Scientist: The surface this nanobody covers, on a host attachment protein from Alphaproteobacteria, spans several strands and a helix, with hydrophobic side chains among many charged ones.

The target sequence is: MTTGPDREMWIVAADGGKALIYRNNGFDDLPDLRLVDAEDENVPPNREIFTDKPGRRADDGHGYSAMEQDDAHQREEERFLKDLAERLSDAAYKKKIERLIIFAPDRALGILRDNLDHAEPITEHMVNVDVVNEPADKLTARVKTVLAKG

The starting nanobody is: QVQLQESGGGLVQAGGSLRLSCTVSGRSISRHGFGWFRQAAGKGREFVAAMRWSDGSTYHTDSVKGRFTISKDSAKNTMYLQMNSLKPEDTAVYYCAHILLLLLDGDEQYVSNWGQGTQVTVSS

Modelled complex:
């Protein structure tokens, strides 16, 4: 097992609100993914927001139309993905990663592609699929398939 | 990129307390991890504590759990390490760190950037 530190490969599964980063501890023809970071925009910080304390409840009232809520949601998704791309760019610039594979649905891939900067030259594959909720075994199989196609 | 500056080190007697500060700057720090490592004389650098900036999730090494608390002030872009019940074994240079991967038990190879370090000395 000699592929880790010399050819550090990360696999990113992302959508507009969730990102998982895996390190491949295996070979290209036998990948071994280890989850090494995760962020979910929709998980409340420190989990105490929804404890038994009295307070304002989220209501279903709309100060905005459905289109205005979609626009705000899309801008939050853009910020999330731009922040992810900046972290990937920093890792690549500092030579902490050397190979990168990204799985994300089309809109997220577009935002990431436009913002990868230093990570763009080391991104070997960008795969248009929404897999952030897939088990690691299934993602590993996808990585194996992608790497076999070169 | 992300810039880090520590302060708050010094000399303290065993059983005492100190609070270290790390001012962070740079674009788009909200999704980044930050933490503290320490290095005693003649030893390697070891992980102390870390947090994810966006949601405030925290992680501590076992030897400081219950005694050290990591926190932040988002308005000041400052991370803190509150160190209570200090022991002579806590004597070290403490480094603020920008951490790329938080789930690897503070492996320093995934630290992107380090502060300059601040000395903490705990006398018996």
């Amino acid at each position: 097992m000699t592929t880790g530190p010399d050819r550090e490969m990360w696999i990113v599964a992302a959508d507009g609100g969730k990102a998982l980063i895996y390190r491949n501890n295996g070979f290209d023809d036998l990948p071994d993914l280890r989850l090494v970071d995760a962020e979910d925009e929709n998980v409340p910080p420190n989990r105490e927001i929804f404890t038994d304390k009295p307070g304002r409840r989220a209501d279903d009232g709309h100060g905005y139309s459905a289109m205005e809520q979609d626009d705000a949601h899309q801008r939050e998704e853009e910020r999330f993905l731009k922040d992810l791309a900046e972290r990937l760019s920093d890792a690549a610039y500092k030579k902490k990663i050397e190979r990168l594979i990204i799985f994300a649905p089309d809109r997220a891939l577009g935002i990431l592609r436009d913002n990868l900067d230093h990570a763009e030259p080391i991104t070997e594959h960008m795969v248009n699929v929404d897999v952030v909720n897939e088990p690691a075994d299934k993602l590993t199989a996808r990585v194996k398939t992608v790497l076999a196609k070169g | 990129q992300v810039q880090l500056q520590e302060s708050g080190g010094g000399l303290v007697q065993a059983g005492g307390s100190l609070r270290l500060s790390c001012t962070v700057s740079g674009r788009s720090i909200s999704r980044h991890g930050f933490g503290w490592f320490r290095q005693a004389a003649g030893k390697g650098r070891e992980f102390v504590a870390a947090m994810r900036w966006s949601d405030g999730s925290t992680y501590h090494t076992d030897s400081v759990k219950g005694r050290f608390t990591i926190s932040k002030d988002s308005a000041k872009n400052t991370m803190y390490l509150q160190m209570n019940s200090l022991k002579p074994e806590d004597t070290a240079v403490y480094y603020c760190a920008h951490i790329l991967l938080l789930l690897l038990d503070g492996d320093e190879q995934y630290v992107s950037n380090w502060g300059q370090g601040t000395q903490v000395t705990v006398s018996s």

Colleague: The structures and binding effects are computed rather than measured, so they may be mistaken. Numbering runs sequentially along each chain, not by an antibody scheme. Each round edits the baseline, the best binder so far.

Scientist: In binder CDR3, Tyr110 hydrogen-bonds to target Glu8 and Arg23 and rests on Trp10, while Ser112 bonds to target Asp90 and Lys94. Would you keep p.Tyr110His with p.Ser112Tyr or drop it?

Colleague: Drop it; predicted binding suffers badly. No reliable pose emerges. Histidine may fall short of tyrosine's partners, or the new ring at 112 may crowd the helix.

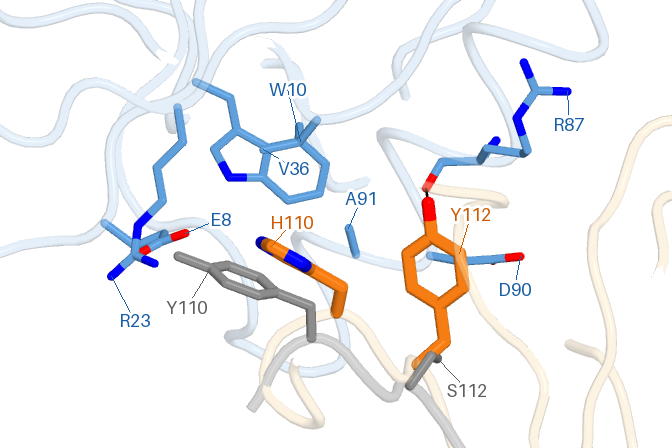
Edits p.Tyr110His and p.Ser112Tyr, old side chains gray and new orange, with target residues including Trp10, Arg23 and Asp90 in blue. Here and below, any dashes link polar atoms that lie close in one sampled model; the text counts only contacts that most of the models share.

Scientist: CDR3's Leu102 grazes target Val36 and Asp37, and Leu104 lies against target Arg34 and Val36. Assume p.Leu102Tyr and p.Leu104Ile are introduced. Is binding predicted to drop?

Colleague: Yes, sharply, and the binder's placement becomes uncertain. A larger ring or branching near the backbone may fit poorly along this strand.

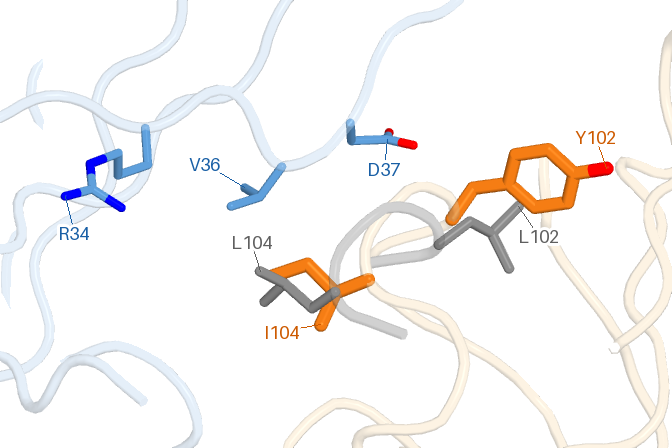
Edits p.Leu102Tyr and p.Leu104Ile with target Arg34, Val36 and Asp37.

Scientist: Ser28 in CDR1 hydrogen-bonds to target Asp83. Leu103 in CDR3 covers target Leu35 through Asp37, pairing backbones with Val36. Would p.Ser28His, p.Leu103Phe and p.Ser112Tyr together loosen the grip?

Colleague: Yes, the modelled grip loosens greatly, with no dependable pose. All three add bulk, so crowding is plausible.

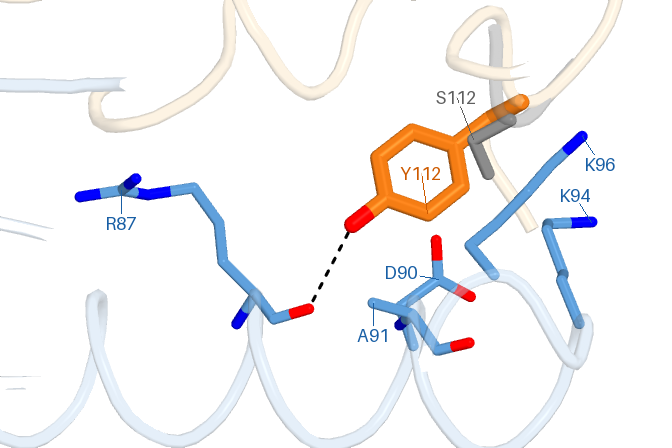
Edit p.Ser112Tyr with target Asp90, Lys94 and Lys96.

Scientist: Arg52 in CDR2 forms a salt bridge with target Asp37 and bonds to Ala38's backbone. Does binding get worse or better with p.Arg52His and p.Tyr110Ser?

Colleague: Much worse, the prediction says, and the pose is unresolved. Histidine probably cannot replace arginine's reach and charge, and serine offers target Trp10 no ring.

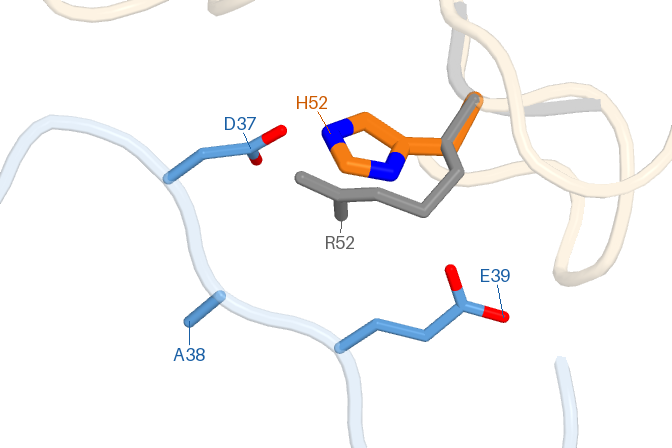
Edit p.Arg52His, laid onto the earlier pose, with target Asp37, Ala38 and Glu39.

Scientist: Returning to the binder's contacts with target Asp83 and with Arg34 and Val36, can p.Ser28Thr plus p.Leu104Pro be regarded as beneficial?

Colleague: No, it is predicted to be very detrimental, leaving no trustworthy placement. Proline may distort CDR3 beside its backbone pairing, though threonine could contribute.

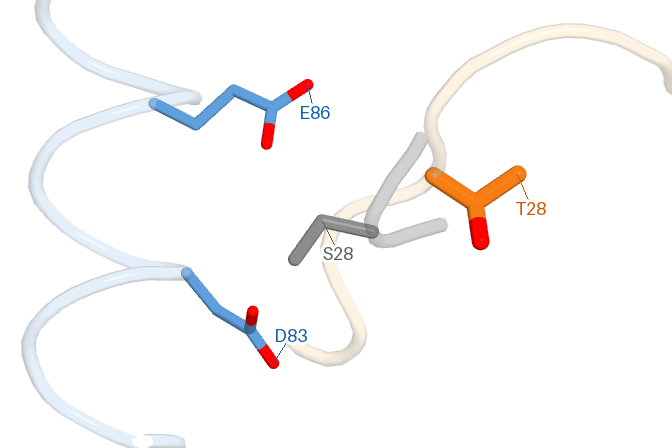
Edit p.Ser28Thr, laid onto the earlier pose, with target Asp83 and Glu86.

Scientist: Gly56 in CDR2 has no lasting contact, while Leu101 in CDR3 nestles against target Trp10 and Val36. Would you keep p.Gly56Tyr with p.Leu101Phe?

Colleague: Drop it; predicted binding suffers. Tyr56 finds no partner, and Phe101 touches target Trp10, Ile21, Asp37, Arg87 and Leu88. The pose shifts: binder Leu100 gains helix contacts, but Ser28 and Ser30 lose target Asp83. The ring may fit only by displacing the binder.

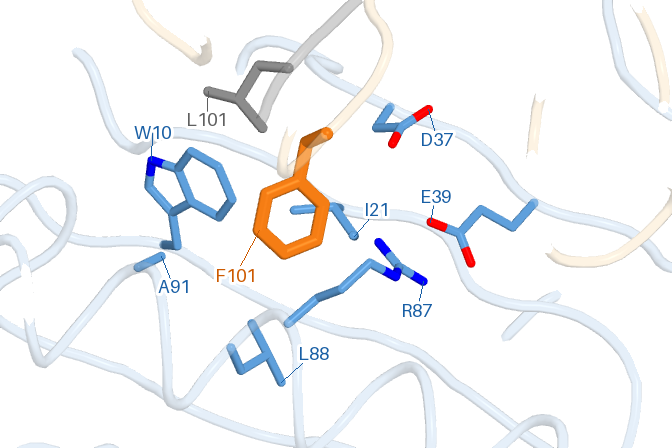
Edit p.Leu101Phe with target Trp10, Ile21, Arg87 and Leu88.

Scientist: Arg27 in CDR1 brushes target Glu86, and Ser54 in CDR2 hydrogen-bonds to target Glu39. Assume p.Arg27Ser, p.Ser54Gly and p.Tyr110Phe are introduced. Is binding predicted to drop?

Colleague: Yes, steeply, with no convincing pose. Removing the hydroxyls at 54 and 110 probably costs hydrogen bonds.

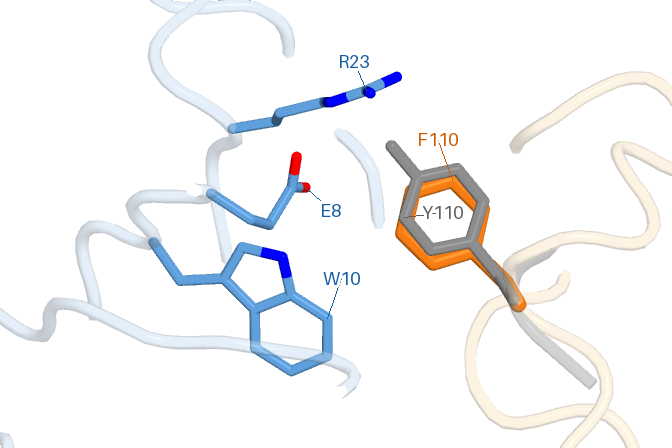
Edit p.Tyr110Phe with target Glu8, Trp10 and Arg23.

Scientist: Asp55 in CDR2 has no steady partner, unlike Leu101 on target Trp10 and Val36. Would a variant with p.Asp55Ser and p.Leu101Gly lose grip?

Colleague: Yes, its predicted grip is far looser and its position unclear. Glycine likely leaves that hydrophobic patch uncovered and makes the loop floppier.

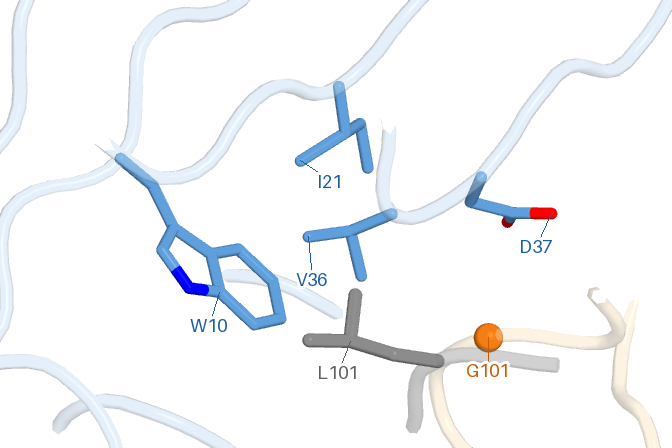
Edit p.Leu101Gly with target Trp10, Ile21, Val36 and Asp37.

Scientist: Is binding worse or better with p.Ser28Arg and p.Leu103Val, replacing the serine at target Asp83 and the leucine along the strand?

Colleague: Far worse, by prediction, without a settled pose. Valine may be too short to cover the strand, or arginine too large for its site.

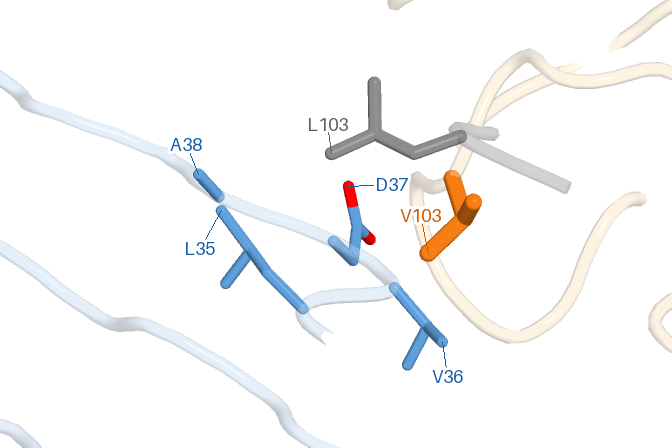
Edit p.Leu103Val, laid onto the earlier pose, with target Leu35 through Ala38.

Scientist: Can p.Ser54Gly and p.Tyr110Phe, at the contacts with target Glu39, Glu8 and Arg23, be beneficial when binder Arg27 stays?

Colleague: No, they are computed to be strongly detrimental, again with no reliable pose. This pair does harm without the arginine edit, though which hydroxyl matters more remains open.

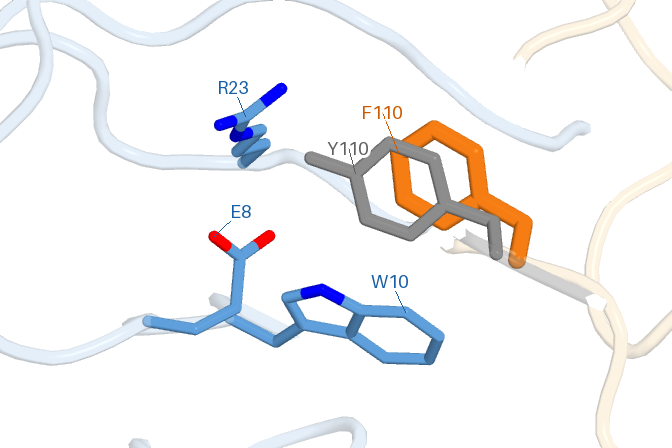
Edit p.Tyr110Phe beside target Glu8, Trp10 and Arg23.

Scientist: Binder Leu104 still lies on target Arg34 and Val36, and Ser112 bonds to target Asp90 and Lys94. Would you keep p.Leu104Ala with p.Ser112Asp?

Colleague: Keep it; predicted binding improves, making this the baseline. Ala104 retains target Val36, and Asp112 only skims target Lys94. Binder Leu102 gains a backbone hydrogen bond to target Asp37, while Ser28 and Ser30 lose target Asp83, and Arg31 stops packing against target Glu39. The new bond or aspartate's attraction to nearby lysines may help, but the contacts don't clearly explain the gain.

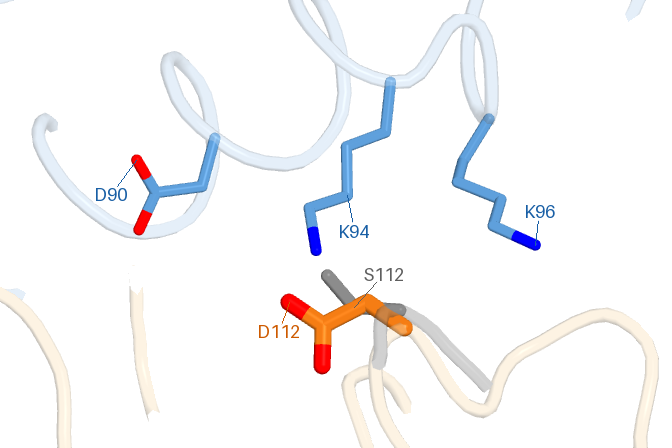
Edit p.Ser112Asp with target Asp90, Lys94 and Lys96.

Scientist: Leu102 now has that backbone bond, while Asp105, also in CDR3, has no stable contact. Assume p.Leu102His and p.Asp105Leu are introduced. Is binding predicted to drop?

Colleague: Yes, a long way. No credible pose remains, and the earlier contacts offer no clear reason.

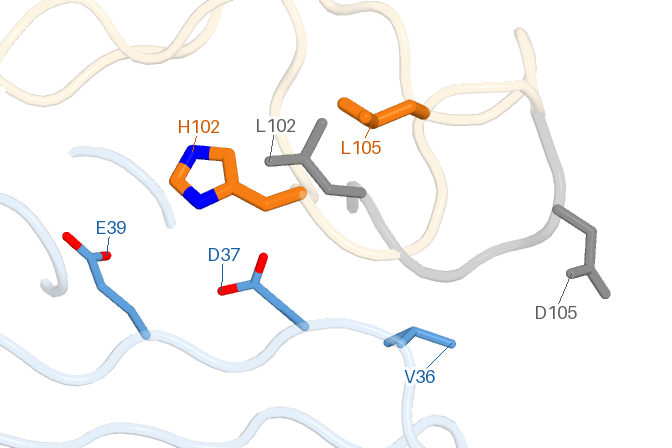
Edits p.Leu102His and p.Asp105Leu with target Val36, Asp37 and Glu39.

Scientist: His98 in CDR3 makes no regular contact. If p.His98Tyr accompanied p.Leu102His instead, would the binder lose grip?

Colleague: No, its modelled grip tightens, and both edits join the baseline. Tyr98 meets target Asp90 with packing and a hydrogen bond, and His102 keeps the backbone bond. Binder Gln1, Arg27 and Arg31 gain target Tyr93, Asp90 and Arg79 respectively, though Ala104 leaves target Val36. Tyrosine's reach to the helix may explain the gain, but it isn't tested alone.

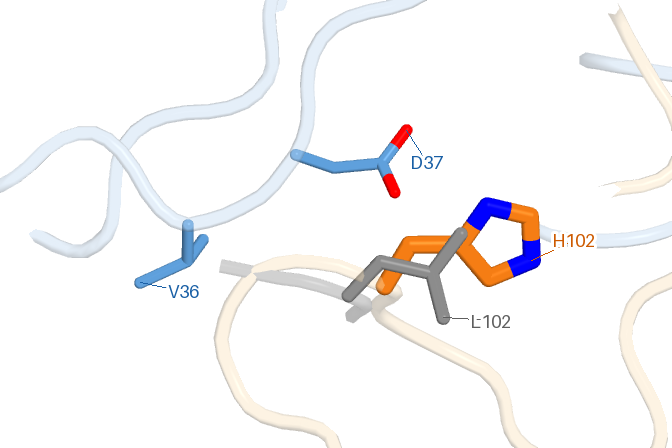
Edit p.Leu102His with target Val36 and Asp37.

Scientist: Binder Arg27 now leans on target Glu86 and salt-bridges Asp90, and Leu101 touches target Trp10, Ile21, Val36 and Asp37. Is binding worse or better with p.Arg27Asn and p.Leu101Ile?

Colleague: It is expected to be much worse, with the pose in doubt. Asparagine cannot form the salt bridge, and isoleucine's shape may not suit the patch.

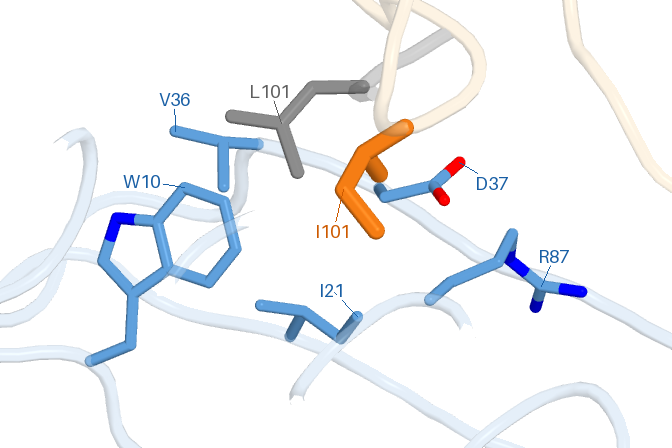
Edit p.Leu101Ile with target Trp10, Ile21 and Val36.

Scientist: His32 in CDR1 hydrogen-bonds to target Glu86, and Gln109 in CDR3 has a backbone bond to target Lys96. Can p.His32Asn with p.Gln109His be regarded as beneficial?

Colleague: No, it is predicted to be highly detrimental. His109 adds contact with target Lys96, but Asn32 switches to target Arg87. Binder Ile29 settles onto the helix as Arg27 and Gln1 lose their holds there. The rearrangement of CDR1 may cost more than the additions supply.

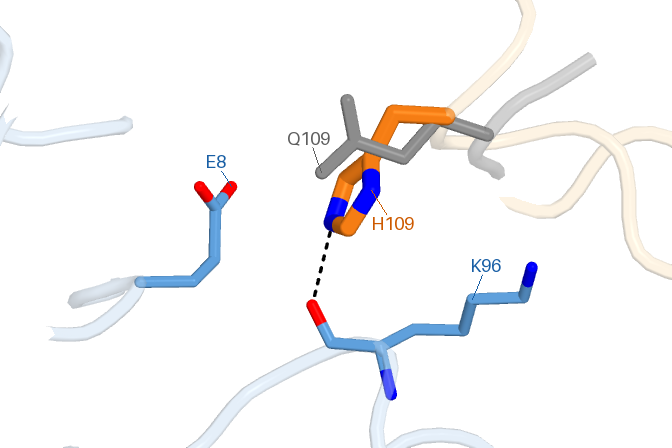
Edit p.Gln109His with target Glu8 and Lys96.

Scientist: Trp53 in CDR2 rests against target Glu39, while Gly33 in CDR1 and Asp105 in CDR3 lack steady partners. Would you keep p.Gly33Ala, p.Trp53Lys and p.Asp105Leu together?

Colleague: Keep them; predicted binding improves, and all three enter the baseline. Lys53 forms salt bridges with target Glu39, Glu41 and Asp83, while Ala33 and Leu105 make no lasting contact. A positive charge in this acidic cluster is the likeliest reason, though the other edits could help indirectly.

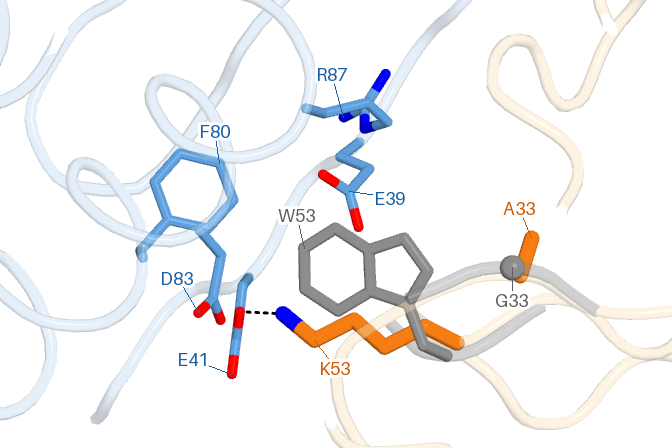
Edits p.Trp53Lys and p.Gly33Ala with target Glu39, Glu41 and Asp83.

Scientist: Binder Ser54 now only grazes target Glu39, and Leu101 still covers the hydrophobic patch. Assume p.Ser54Lys and p.Leu101Asn are introduced. Is binding predicted to drop?

Colleague: Yes, heavily. Lys54 gains a salt bridge to target Glu41, and Asn101 bonds to target Val36's backbone, but leucine's packing disappears. The polar contacts apparently cannot make up for it.

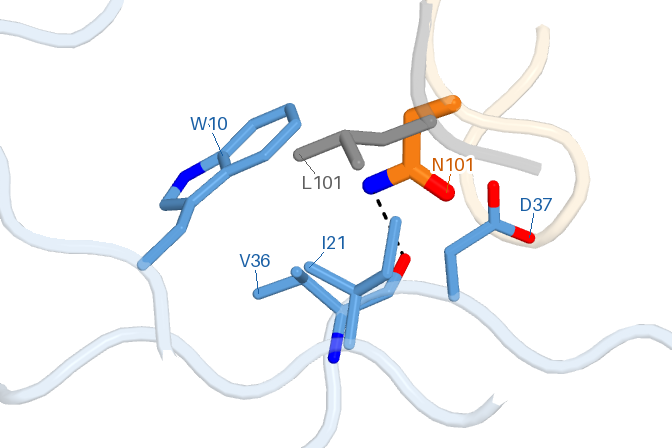
Edit p.Leu101Asn with target Trp10, Ile21, Val36 and Asp37.

Scientist: Binder Tyr98 holds target Asp90, and Leu103 lies along target Leu35 through Ala38. Would a variant with p.Tyr98Gly and p.Leu103Val lose grip?

Colleague: Yes, its computed grip weakens greatly, and it cannot be placed reliably. Trimming both side chains probably removes support on helix and strand at once.

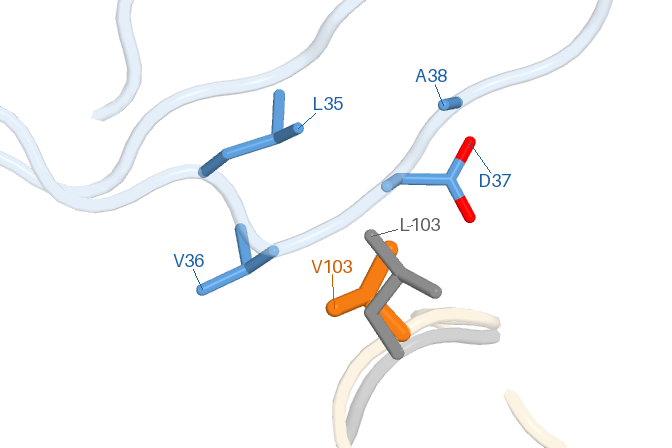
Edit p.Leu103Val, laid onto the earlier pose, with target Leu35 through Ala38.

Scientist: Which design is best overall?

Colleague: The one carrying p.Gly33Ala, p.Trp53Lys, p.His98Tyr, p.Leu102His, p.Leu104Ala, p.Asp105Leu and p.Ser112Asp. It is predicted to be far better than the start, with a confidently modelled interface.

Its sequence is: QVQLQESGGGLVQAGGSLRLSCTVSGRSISRHAFGWFRQAAGKGREFVAAMRKSDGSTYHTDSVKGRFTISKDSAKNTMYLQMNSLKPEDTAVYYCAYILLHLALGDEQYVDNWGQGTQVTVSS

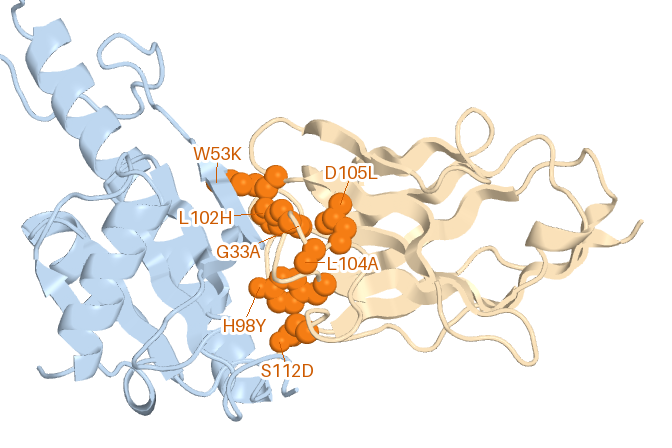
The whole final complex, target pale blue and binder pale orange, with side chains that differ from the start as orange spheres.

Scientist: What does this target want from a binder?

Colleague: The predictions favor a CDR3 with leucine at 101 on target Trp10, Ile21 and Val36, leucine at 103 along the strand, and backbone bonds to target Val36, Asp37 and Lys96. They favor tyrosine where both ring and hydroxyl find partners: at 110 by target Glu8, Trp10 and Arg23, and at 98 by target Asp90.

Around that core, they favor positive side chains facing acids: binder Arg27 at target Asp90, and binder Arg31 and Lys53 at the target's Glu39, Glu41 and Asp83 cluster, with binder His32 bonding to target Glu86.

Because the edits come in groups, individual effects remain inferences; p.Leu102His and p.Asp105Leu each appear in both a gain and a loss. Still, the predictions argue against reshaping either core leucine, removing the hydroxyl at 110, placing tyrosine at 112 or proline at 104, and trading hydrophobic packing for extra polar bonds.